Student: A phenylalanine sits on a helix in the middle of this site, with charged residues nearby. The target is a DUF1476 domain-containing protein: MKTYDNPGKASEKKFVLEAQQEFKAESRRNKKLAVWVGELLGKSEKETKSYVTEVIMADMEEAGDEDVFRKIRADLDAANLDISDTVLRDRMRLLMEEAREEIAAEAGLL

The starting binder is an antibody Fv: VH: EVQLQESGPGLVQPSQSLSITCTVSGFSLTNYAIHWVRQSPGKGLEWLGVIVKDRLTSYNAAFISRLSISKDNSKSQVFFKMNSLQTNDTAIYFCVRGRGPYTPPSYWGQGTLVTVSA VL: DVLMTQTPLSLPVSLGDQASISCRSSQTDTEFFEEPQLEWYLQKPGQSPKLLIYKISNRASGVPDRFSGSGSGTDFTLKISRVEAADLGVYYCFQRGVDYSTFGGGTKLEIK

The predicted pose of the binder on its target:
């Protein structure tokens, strides 16, 4: 564990930890989203594990929140599921809030 | 054509800071993750960190106290800064475009040699 | 912190031999990925590394079928069924995570 008393390094360390926590929260949200969509698509436990990876990797390797939305939208359309864009975006927002709270709690910030 | 090109100082003295600019072309920087990797004779390849989207970064724990990565999407540039260099930081530094969830090509810059010497 | 240990560090072979390279991770990333995101790269002299295998066992485009990856949990293997001159170089395993990624130390495949 690294500990710094230098104000400049403390500021840089704080910024990095905040960004890294947000990074983890977004990935946590994507895992939650993939599990929910996997349930809707009737995926097995093994298929859901693979789907979680697909969703996280889509977000990690491409910029923009729309990449995850587009992937999910395409998968829902291919399965003829009648989930509106509004419902999907609301779900993504809710899961992001949950993920942030979980990451914050795990880091002792709550 | 997808290209990444690193531009760095070449020679740096111990205890000084390193700044490298990765200039990209042939793709939109807003759509891809950019990783930084270095290669040294003693340690081979080392993953240093990544920047995704506008400001999301993650760093190798061994470097987290002295490394920052940022970018300017409008200039198609990613900036790597590492403080407090020592001689064992001598390495070739690469920027690498992240790979998508399918088997797209992984694109590496040609690398820039940074030598840390008094 | 995840450590990736490759063995052997140097693997001398004759052309036509089978080669086997081992990679062991100190832990599995199960927080975000249900299966390890384990990749293999080959770096030939004077070149940037190139992707051979992703997701443990999937060959990247253009990679001959004499390359195969396997493994689970923390133990992974790259096999080359018949080594050719074009296969010589340094092989790296790489475990890709969400908030970290780690290369192995490398294995130099070289002629006896």
């Amino acid at each position: 564990m690294k500990t710094y008393d230098n104000p400049g390094k403390a500021s840089e360390k704080k910024f990095v930890l905040e960004a890294q926590q947000e990074f983890k929260a977004e990935s946590r949200r994507n895992k939650k989203l993939a599990v929910w969509v996997g349930e809707l698509l009737g995926k097995s436990e093994k298929e859901t594990k693979s789907y979680v990876t697909e969703v996280i990797m889509a977000d990690m390797e491409e910029a923009g929140d729309e990449d995850v939305f587009r992937k999910i939208r395409a998968d829902l359309d291919a399965a003829n599921l009648d989930i509106s864009d509004t419902v999907l975006r609301d779900r993504m927002r809710l899961l992001m809030e949950e993920a942030r709270e979980e990451i914050a709690a795990e880091a002792g910030l709550l | 054509e997808v290209q990444l090109q690193e531009s760095g100082p070449g020679l740096v003295q111990p205890s000084q800071s390193l700044s490298i600019t990765c200039t990209v072309s042939g793709f939109s920087l807003t759509n891809y993750a950019i990783h930084w990797v270095r290669q040294s004779p003693g340690k081979g390849l080392e993953w240093l960190g990544v920047i995704v989207k506008d400001r999301l970064t993650s760093y190798n724990a061994a470097f987290i106290s002295r490394l920052s990565i940022s970018k300017d999407n409008s200039k198609s540039q990613v900036f790597f800064k590492m403080n407090s260099l020592q001689t064992n930081d001598t390495a070739i530094y690469f920027c690498v475009r992240g790979r998508g969830p399918y088997t797209p090509p992984s694109y590496w810059g040609q690398g820039t040699l940074v030598t840390v010497s008094a | 912190d995840v450590l990736m240990t490759q063995t052997p560090l140097s693997l001398p072979v004759s052309l036509g031999d089978q080669a086997s390279i081992s990679c062991r991770s100190s832990q599995t990333d199960t927080e975000f990925f249900e299966e390890p995101q384990l990749e293999w790269y080959l770096q030939k002299p004077g070149q940037s590394p190139k992707l051979l295998i992703y997701k443990i066992s999937n060959r990247a485009s253009g990679v001959p079928d004499r390359f195969s990856g396997s493994g689970s949990g923390t133990d992974f293997t790259l096999k080359i069924s018949r080594v050719e001159a074009a296969d010589l170089g340094v092989y790296y395993c790489f475990q890709r995570g969400v908030d970290y990624s780690t290369f192995g130390g490398g294995t130099k495949l070289e002629i006896k």

How should I read the trials?

Tutor: Structures and outcomes alike are computed, so every change in binding is a prediction rather than a measurement. H: and L: mark the antibody's heavy and light chains, numbered sequentially along each. Unprefixed residues, like that phenylalanine, Phe23, belong to the target.

Student: We begin with H:K53V in CDR-H2. H:Lys53 forms salt bridges with Glu26 and Asp59 and touches Ala63, though it also lies near positive Arg29. What happens?

Tutor: The variant scores far below the start, with no reliable bound structure. Valine is short and uncharged, so losing the salt bridges probably outweighs any relief from Arg29.

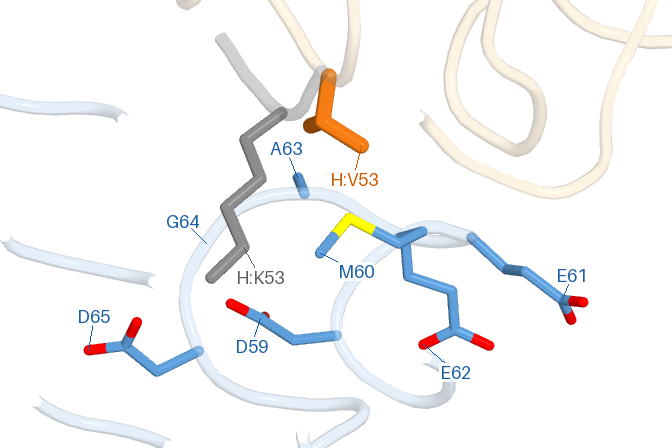
H:K53V beside Asp59 through Asp65, with the old side chain gray, the new one orange and target residues blue. In every panel, a dashed line is a polar contact in that particular model; the discussion ignores those that don't recur across predictions.

Student: What about H:T57S with H:S58A? H:Thr57 only grazes Ala19, Gln20 and Phe23, while H:Ser58 rests against Phe23.

Tutor: Together they are predicted to diminish binding, and their new contacts are uncertain. Removing the serine hydroxyl beside Phe23 may matter, but this trial cannot separate the edits.

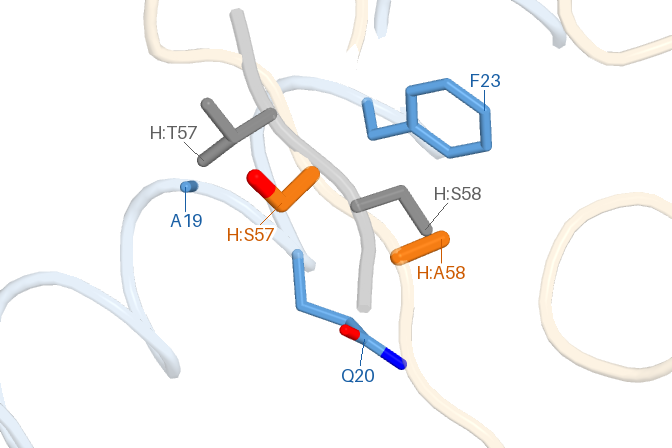
H:T57S and H:S58A near Ala19, Gln20 and Phe23.

Student: Next, H:T57I changes that same threonine, alongside L:F32M in CDR-L1, where the ring lies against Lys24, Ser27 and Arg28.

Tutor: This pair scores far below the start and yields no trustworthy pose. Flexible methionine may replace a flat ring poorly along the helix, though the isoleucine could also be responsible.

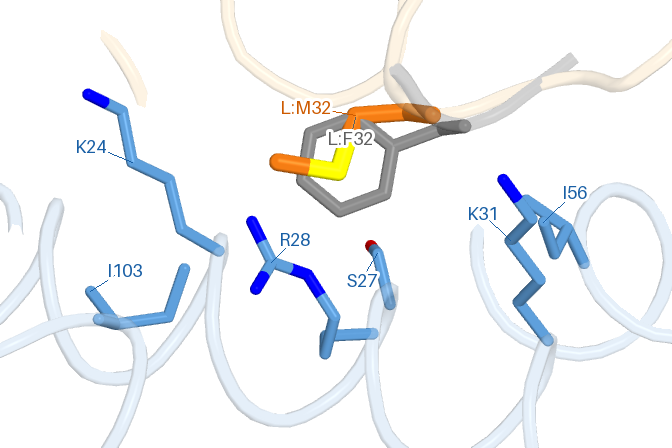
L:F32M with Lys24, Ser27, Arg28 and Lys31.

Student: And H:K53H with H:T57L, replacing the salt-bridging lysine and the lightly touching threonine?

Tutor: Predicted binding diminishes sharply, and the placement is unresolved. Histidine is shorter than lysine and mostly neutral, so, like valine, it would serve Glu26 and Asp59 poorly. The leucine's share is unknown.

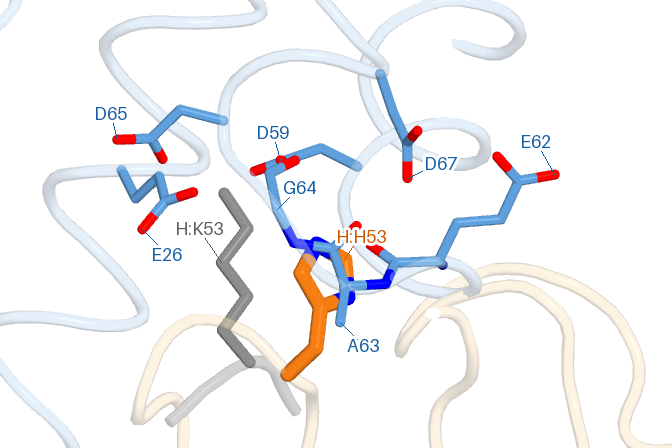
H:K53H laid onto the earlier design's pose, near Glu26, Asp59 and Glu62.

Student: H:G100Y puts a ring in CDR-H3, where H:Gly100 has no consistent target contact. How does it fare?

Tutor: It scores far below the start, which remains the current lead. There is no dependable complex to inspect, but the loop may need glycine's small size or backbone freedom.

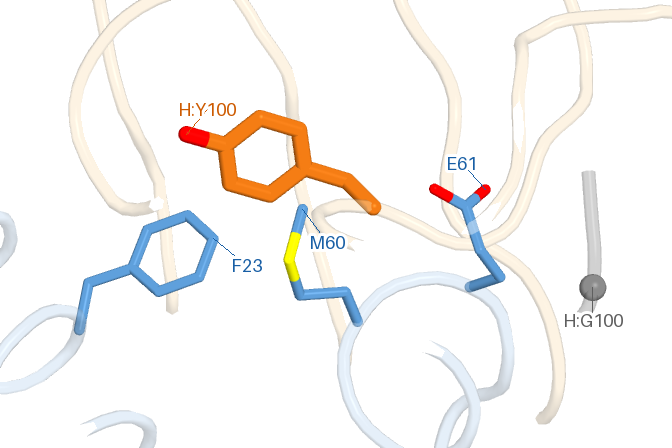
H:G100Y laid onto the earlier design's pose, beside Phe23, Met60 and Glu61.

Student: In the same loop, H:G98A adds a methyl group to a glycine that just brushes Glu61.

Tutor: That edit is predicted to boost binding and is carried into the current lead. The alanine makes no steady target contact itself. However, H:Pro101 now meets Met60 and Glu61, and H:Tyr102 meets Ser27, while L:Phe33 loses Met57. The benefit is probably indirect, with alanine favoring a loop shape that presents its neighbors better.

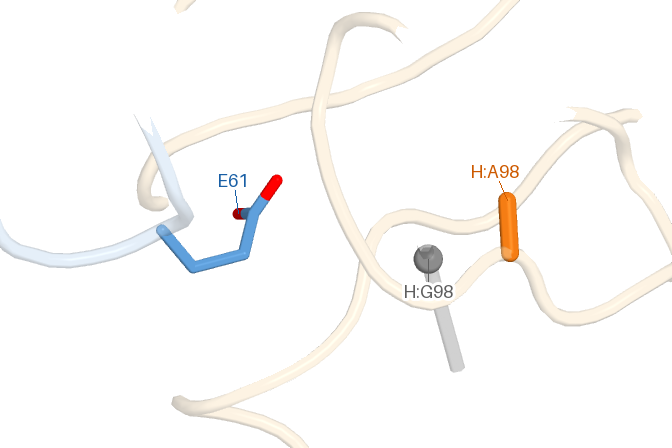
H:G98A with Glu61.

Student: Back in CDR-H2, H:Leu56 nestles against Glu22 and Phe23. What does H:L56N do?

Tutor: It scores far below the current lead, without a credible pose. Asparagine is similar in shape but polar, and likely a poorer partner for the Phe23 ring.

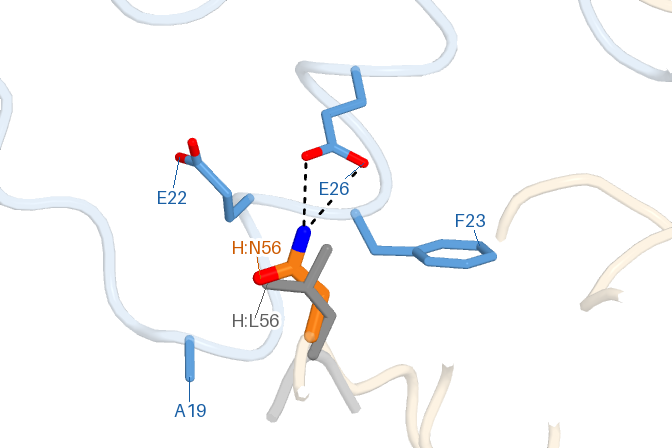
H:L56N among Ala19, Glu22, Phe23 and Glu26.

Student: Now H:N31S comes with H:T57S. H:Asn31, in CDR-H1, skims Glu61, and H:Thr57 still grazes Ala19, Gln20 and Phe23.

Tutor: The pair scores above the current lead, so both edits join H:G98A. The serines keep those light contacts, with H:Ser57 also brushing Val16. Relative to the previous lead, H:Tyr59 gains a backbone hydrogen bond with Gln20, and framework residue H:Ile64 picks up contact with Val16. A smaller residue at H:57 may let this stretch settle closer. Still, neither edit is isolated, and H:T57S also appears in the lower-scoring pair with H:S58A.

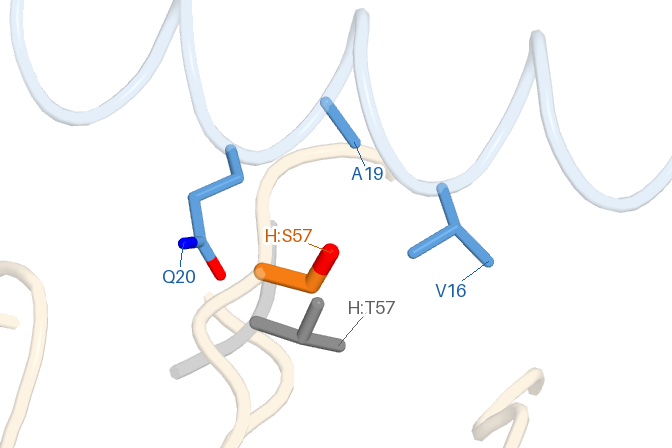
H:T57S near Val16, Ala19 and Gln20.

Student: H:T30S trims another CDR-H1 residue that only skims Glu61. Does it matter?

Tutor: Predicted binding is essentially unchanged, and the edit is not kept. Serine touches Glu61 just as lightly, suggesting the threonine's methyl contributes little.

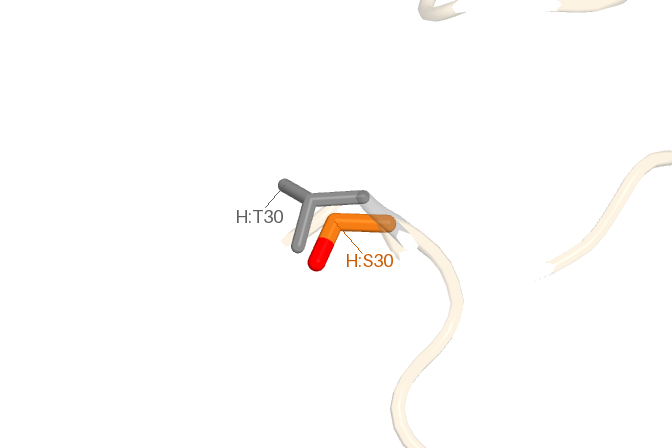
H:T30S, with no target residue close enough to be drawn.

Student: In the current lead, H:Gly100 lightly touches Met60 and Glu61. What about H:G100E?

Tutor: It is predicted to diminish binding greatly, and no clear pose emerges. Repulsion from Glu61 could contribute, but neutral tyrosine also scores poorly, so a need for glycine's size or flexibility fits both better.

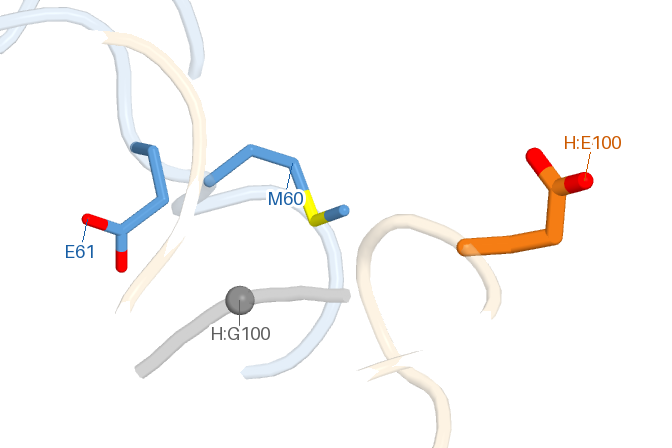
H:G100E laid onto the earlier design's pose, beside Met60 and Glu61.

Student: H:L56S returns to the leucine, which now contacts Glu26 as well as Glu22 and Phe23.

Tutor: Serine scores far below the current lead, and its contacts cannot be assigned. As with asparagine, the likely cost is losing nonpolar surface against this helix.

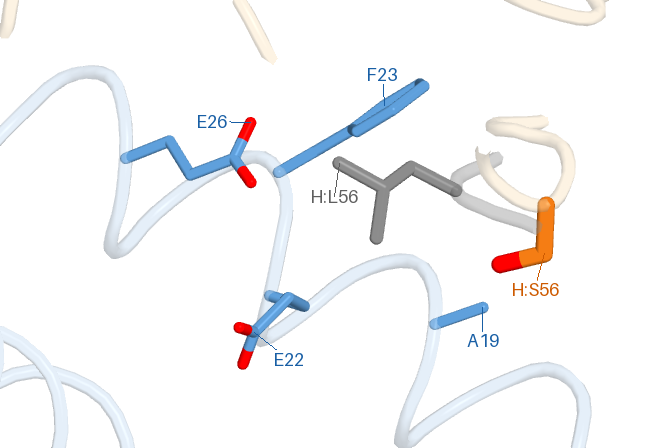
H:L56S with Ala19, Glu22, Phe23 and Glu26.

Student: Then comes H:Y102L with L:D99F. H:Tyr102 sits among Phe23, Ser27, Ile56, Met57 and Asp59, hydrogen bonding to Ser27. L:Asp99, in CDR-L3, lies against Lys24 and forms a salt bridge with it.

Tutor: Predicted binding diminishes steeply, leaving no reliable arrangement. Leucine cannot supply that hydrogen bond, nor phenylalanine the salt bridge, so either loss or both could explain it.

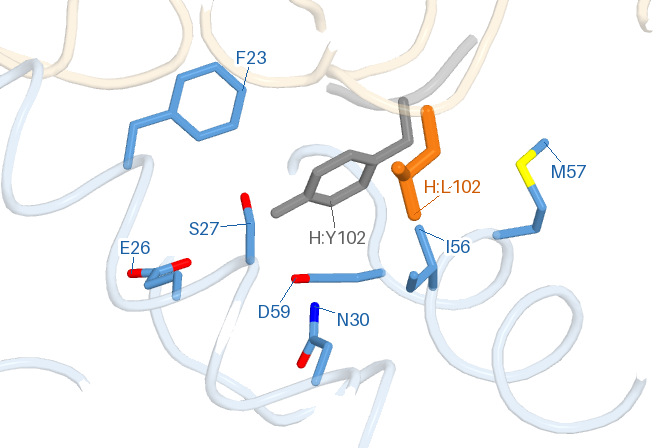
H:Y102L laid onto the earlier design's pose, among Phe23, Ser27, Ile56, Met57 and Asp59.

Student: H:Y102F alone keeps the ring and removes only the hydroxyl from the residue bonding to Ser27. What follows?

Tutor: It scores far below the current lead. The ring still meets Phe23, Ser27 and Ile56, but the hydrogen bond and the contacts with Met57 and Asp59 disappear. H:Pro101 also loses Glu61, although H:Lys53 gains Glu62. The hydroxyl seems to anchor the ring and help position the loop.

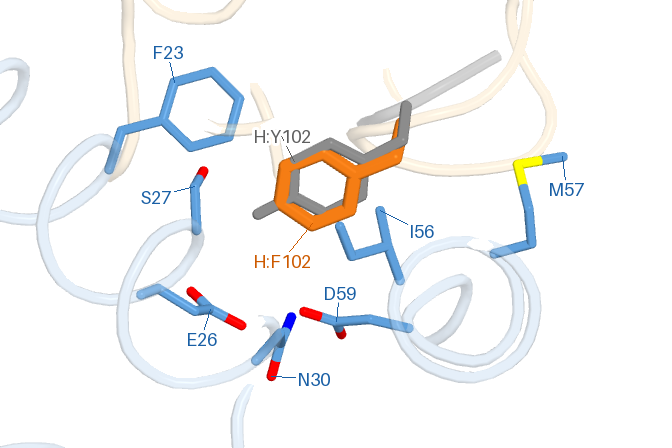
H:Y102F among Phe23, Ser27, Ile56, Met57 and Asp59.

Student: How about L:E34A with L:L38I in CDR-L1? L:Glu34 forms a salt bridge with Lys31 and leans on Lys49 and Val52, while L:Leu38 has no regular target contact.

Tutor: The combination is predicted to diminish binding greatly. L:Ala34 keeps Lys49 and gains a backbone hydrogen bond with Thr53, but loses the salt bridge and Val52. L:Ile38 makes no steady contact, and L:Phe32 and L:Val98 both lose Lys24. The missing charge pair is a plausible cause, though the isoleucine might also shift the loop.

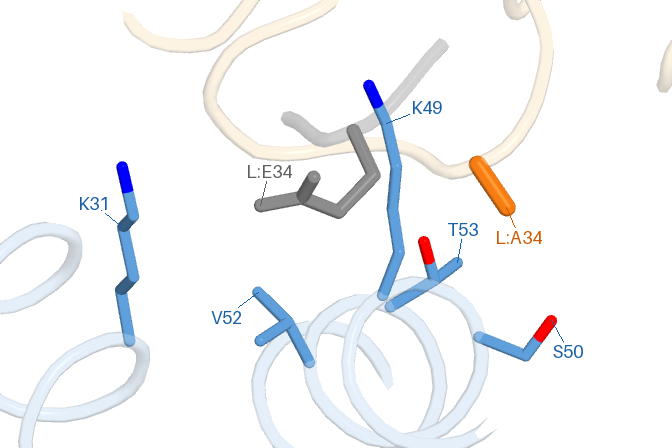
L:E34A near Lys31, Lys49, Val52 and Thr53.

Student: H:L56I swaps leucine for its isomer where it meets Glu22, Phe23 and Glu26. How does that compare?

Tutor: Isoleucine scores far below the current lead, with no convincing pose. Taken with asparagine and serine, this suggests that being nonpolar is not enough and leucine's particular shape matters. Isoleucine branches closer to the backbone.

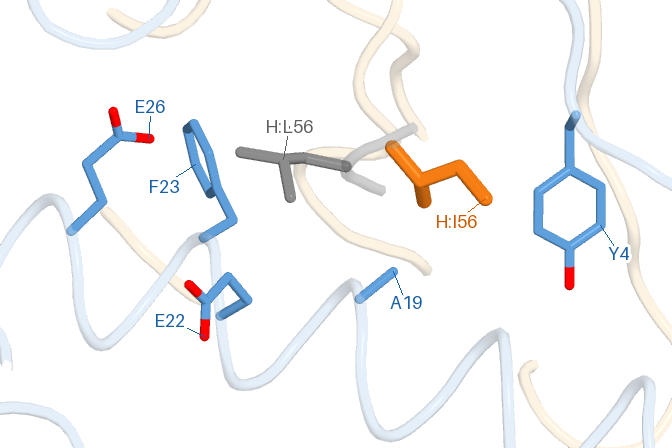
H:L56I with Tyr4, Ala19, Glu22, Phe23 and Glu26.

Student: Which design comes out best overall?

Tutor: The one carrying H:G98A, H:N31S and H:T57S: VH: EVQLQESGPGLVQPSQSLSITCTVSGFSLTSYAIHWVRQSPGKGLEWLGVIVKDRLSSYNAAFISRLSISKDNSKSQVFFKMNSLQTNDTAIYFCVRARGPYTPPSYWGQGTLVTVSA VL: DVLMTQTPLSLPVSLGDQASISCRSSQTDTEFFEEPQLEWYLQKPGQSPKLLIYKISNRASGVPDRFSGSGSGTDFTLKISRVEAADLGVYYCFQRGVDYSTFGGGTKLEIK

It scores far above the start, and its interface is predicted with moderate confidence.

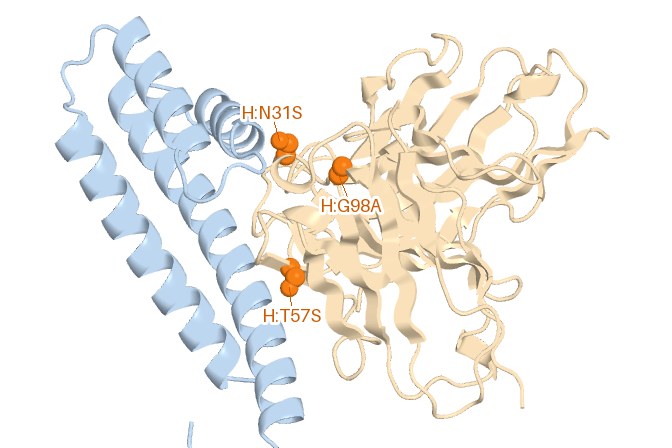
The final complex, with the target pale blue, the binder pale orange and the side chains changed by H:N31S, H:T57S and H:G98A as orange spheres.

Student: So what does this target want from a binder?

Tutor: The predictions favor a close fit around Phe23, with leucine at H:56 and tyrosine at H:102, whose hydroxyl reaches Ser27. H:Val52, H:Ser58, H:Pro101 and L:Val98 complete that modelled patch. They also favor lysine at H:53, facing Glu26 and Asp59. Acids at L:34 and L:99 complement Lys31 and Lys24, and the ring at L:32 lies along the helix, though the evidence for these comes from paired edits.

The predicted gains come from small changes beside the main contacts: alanine at H:98, and serines at H:31 and H:57 together. The predictions favor keeping glycine at H:100 and avoid rewarding even close substitutes at the core, so the edits to avoid are those that enlarge H:Gly100, remove the charge of H:Lys53, reshape H:Leu56 or strip the hydroxyl from H:Tyr102.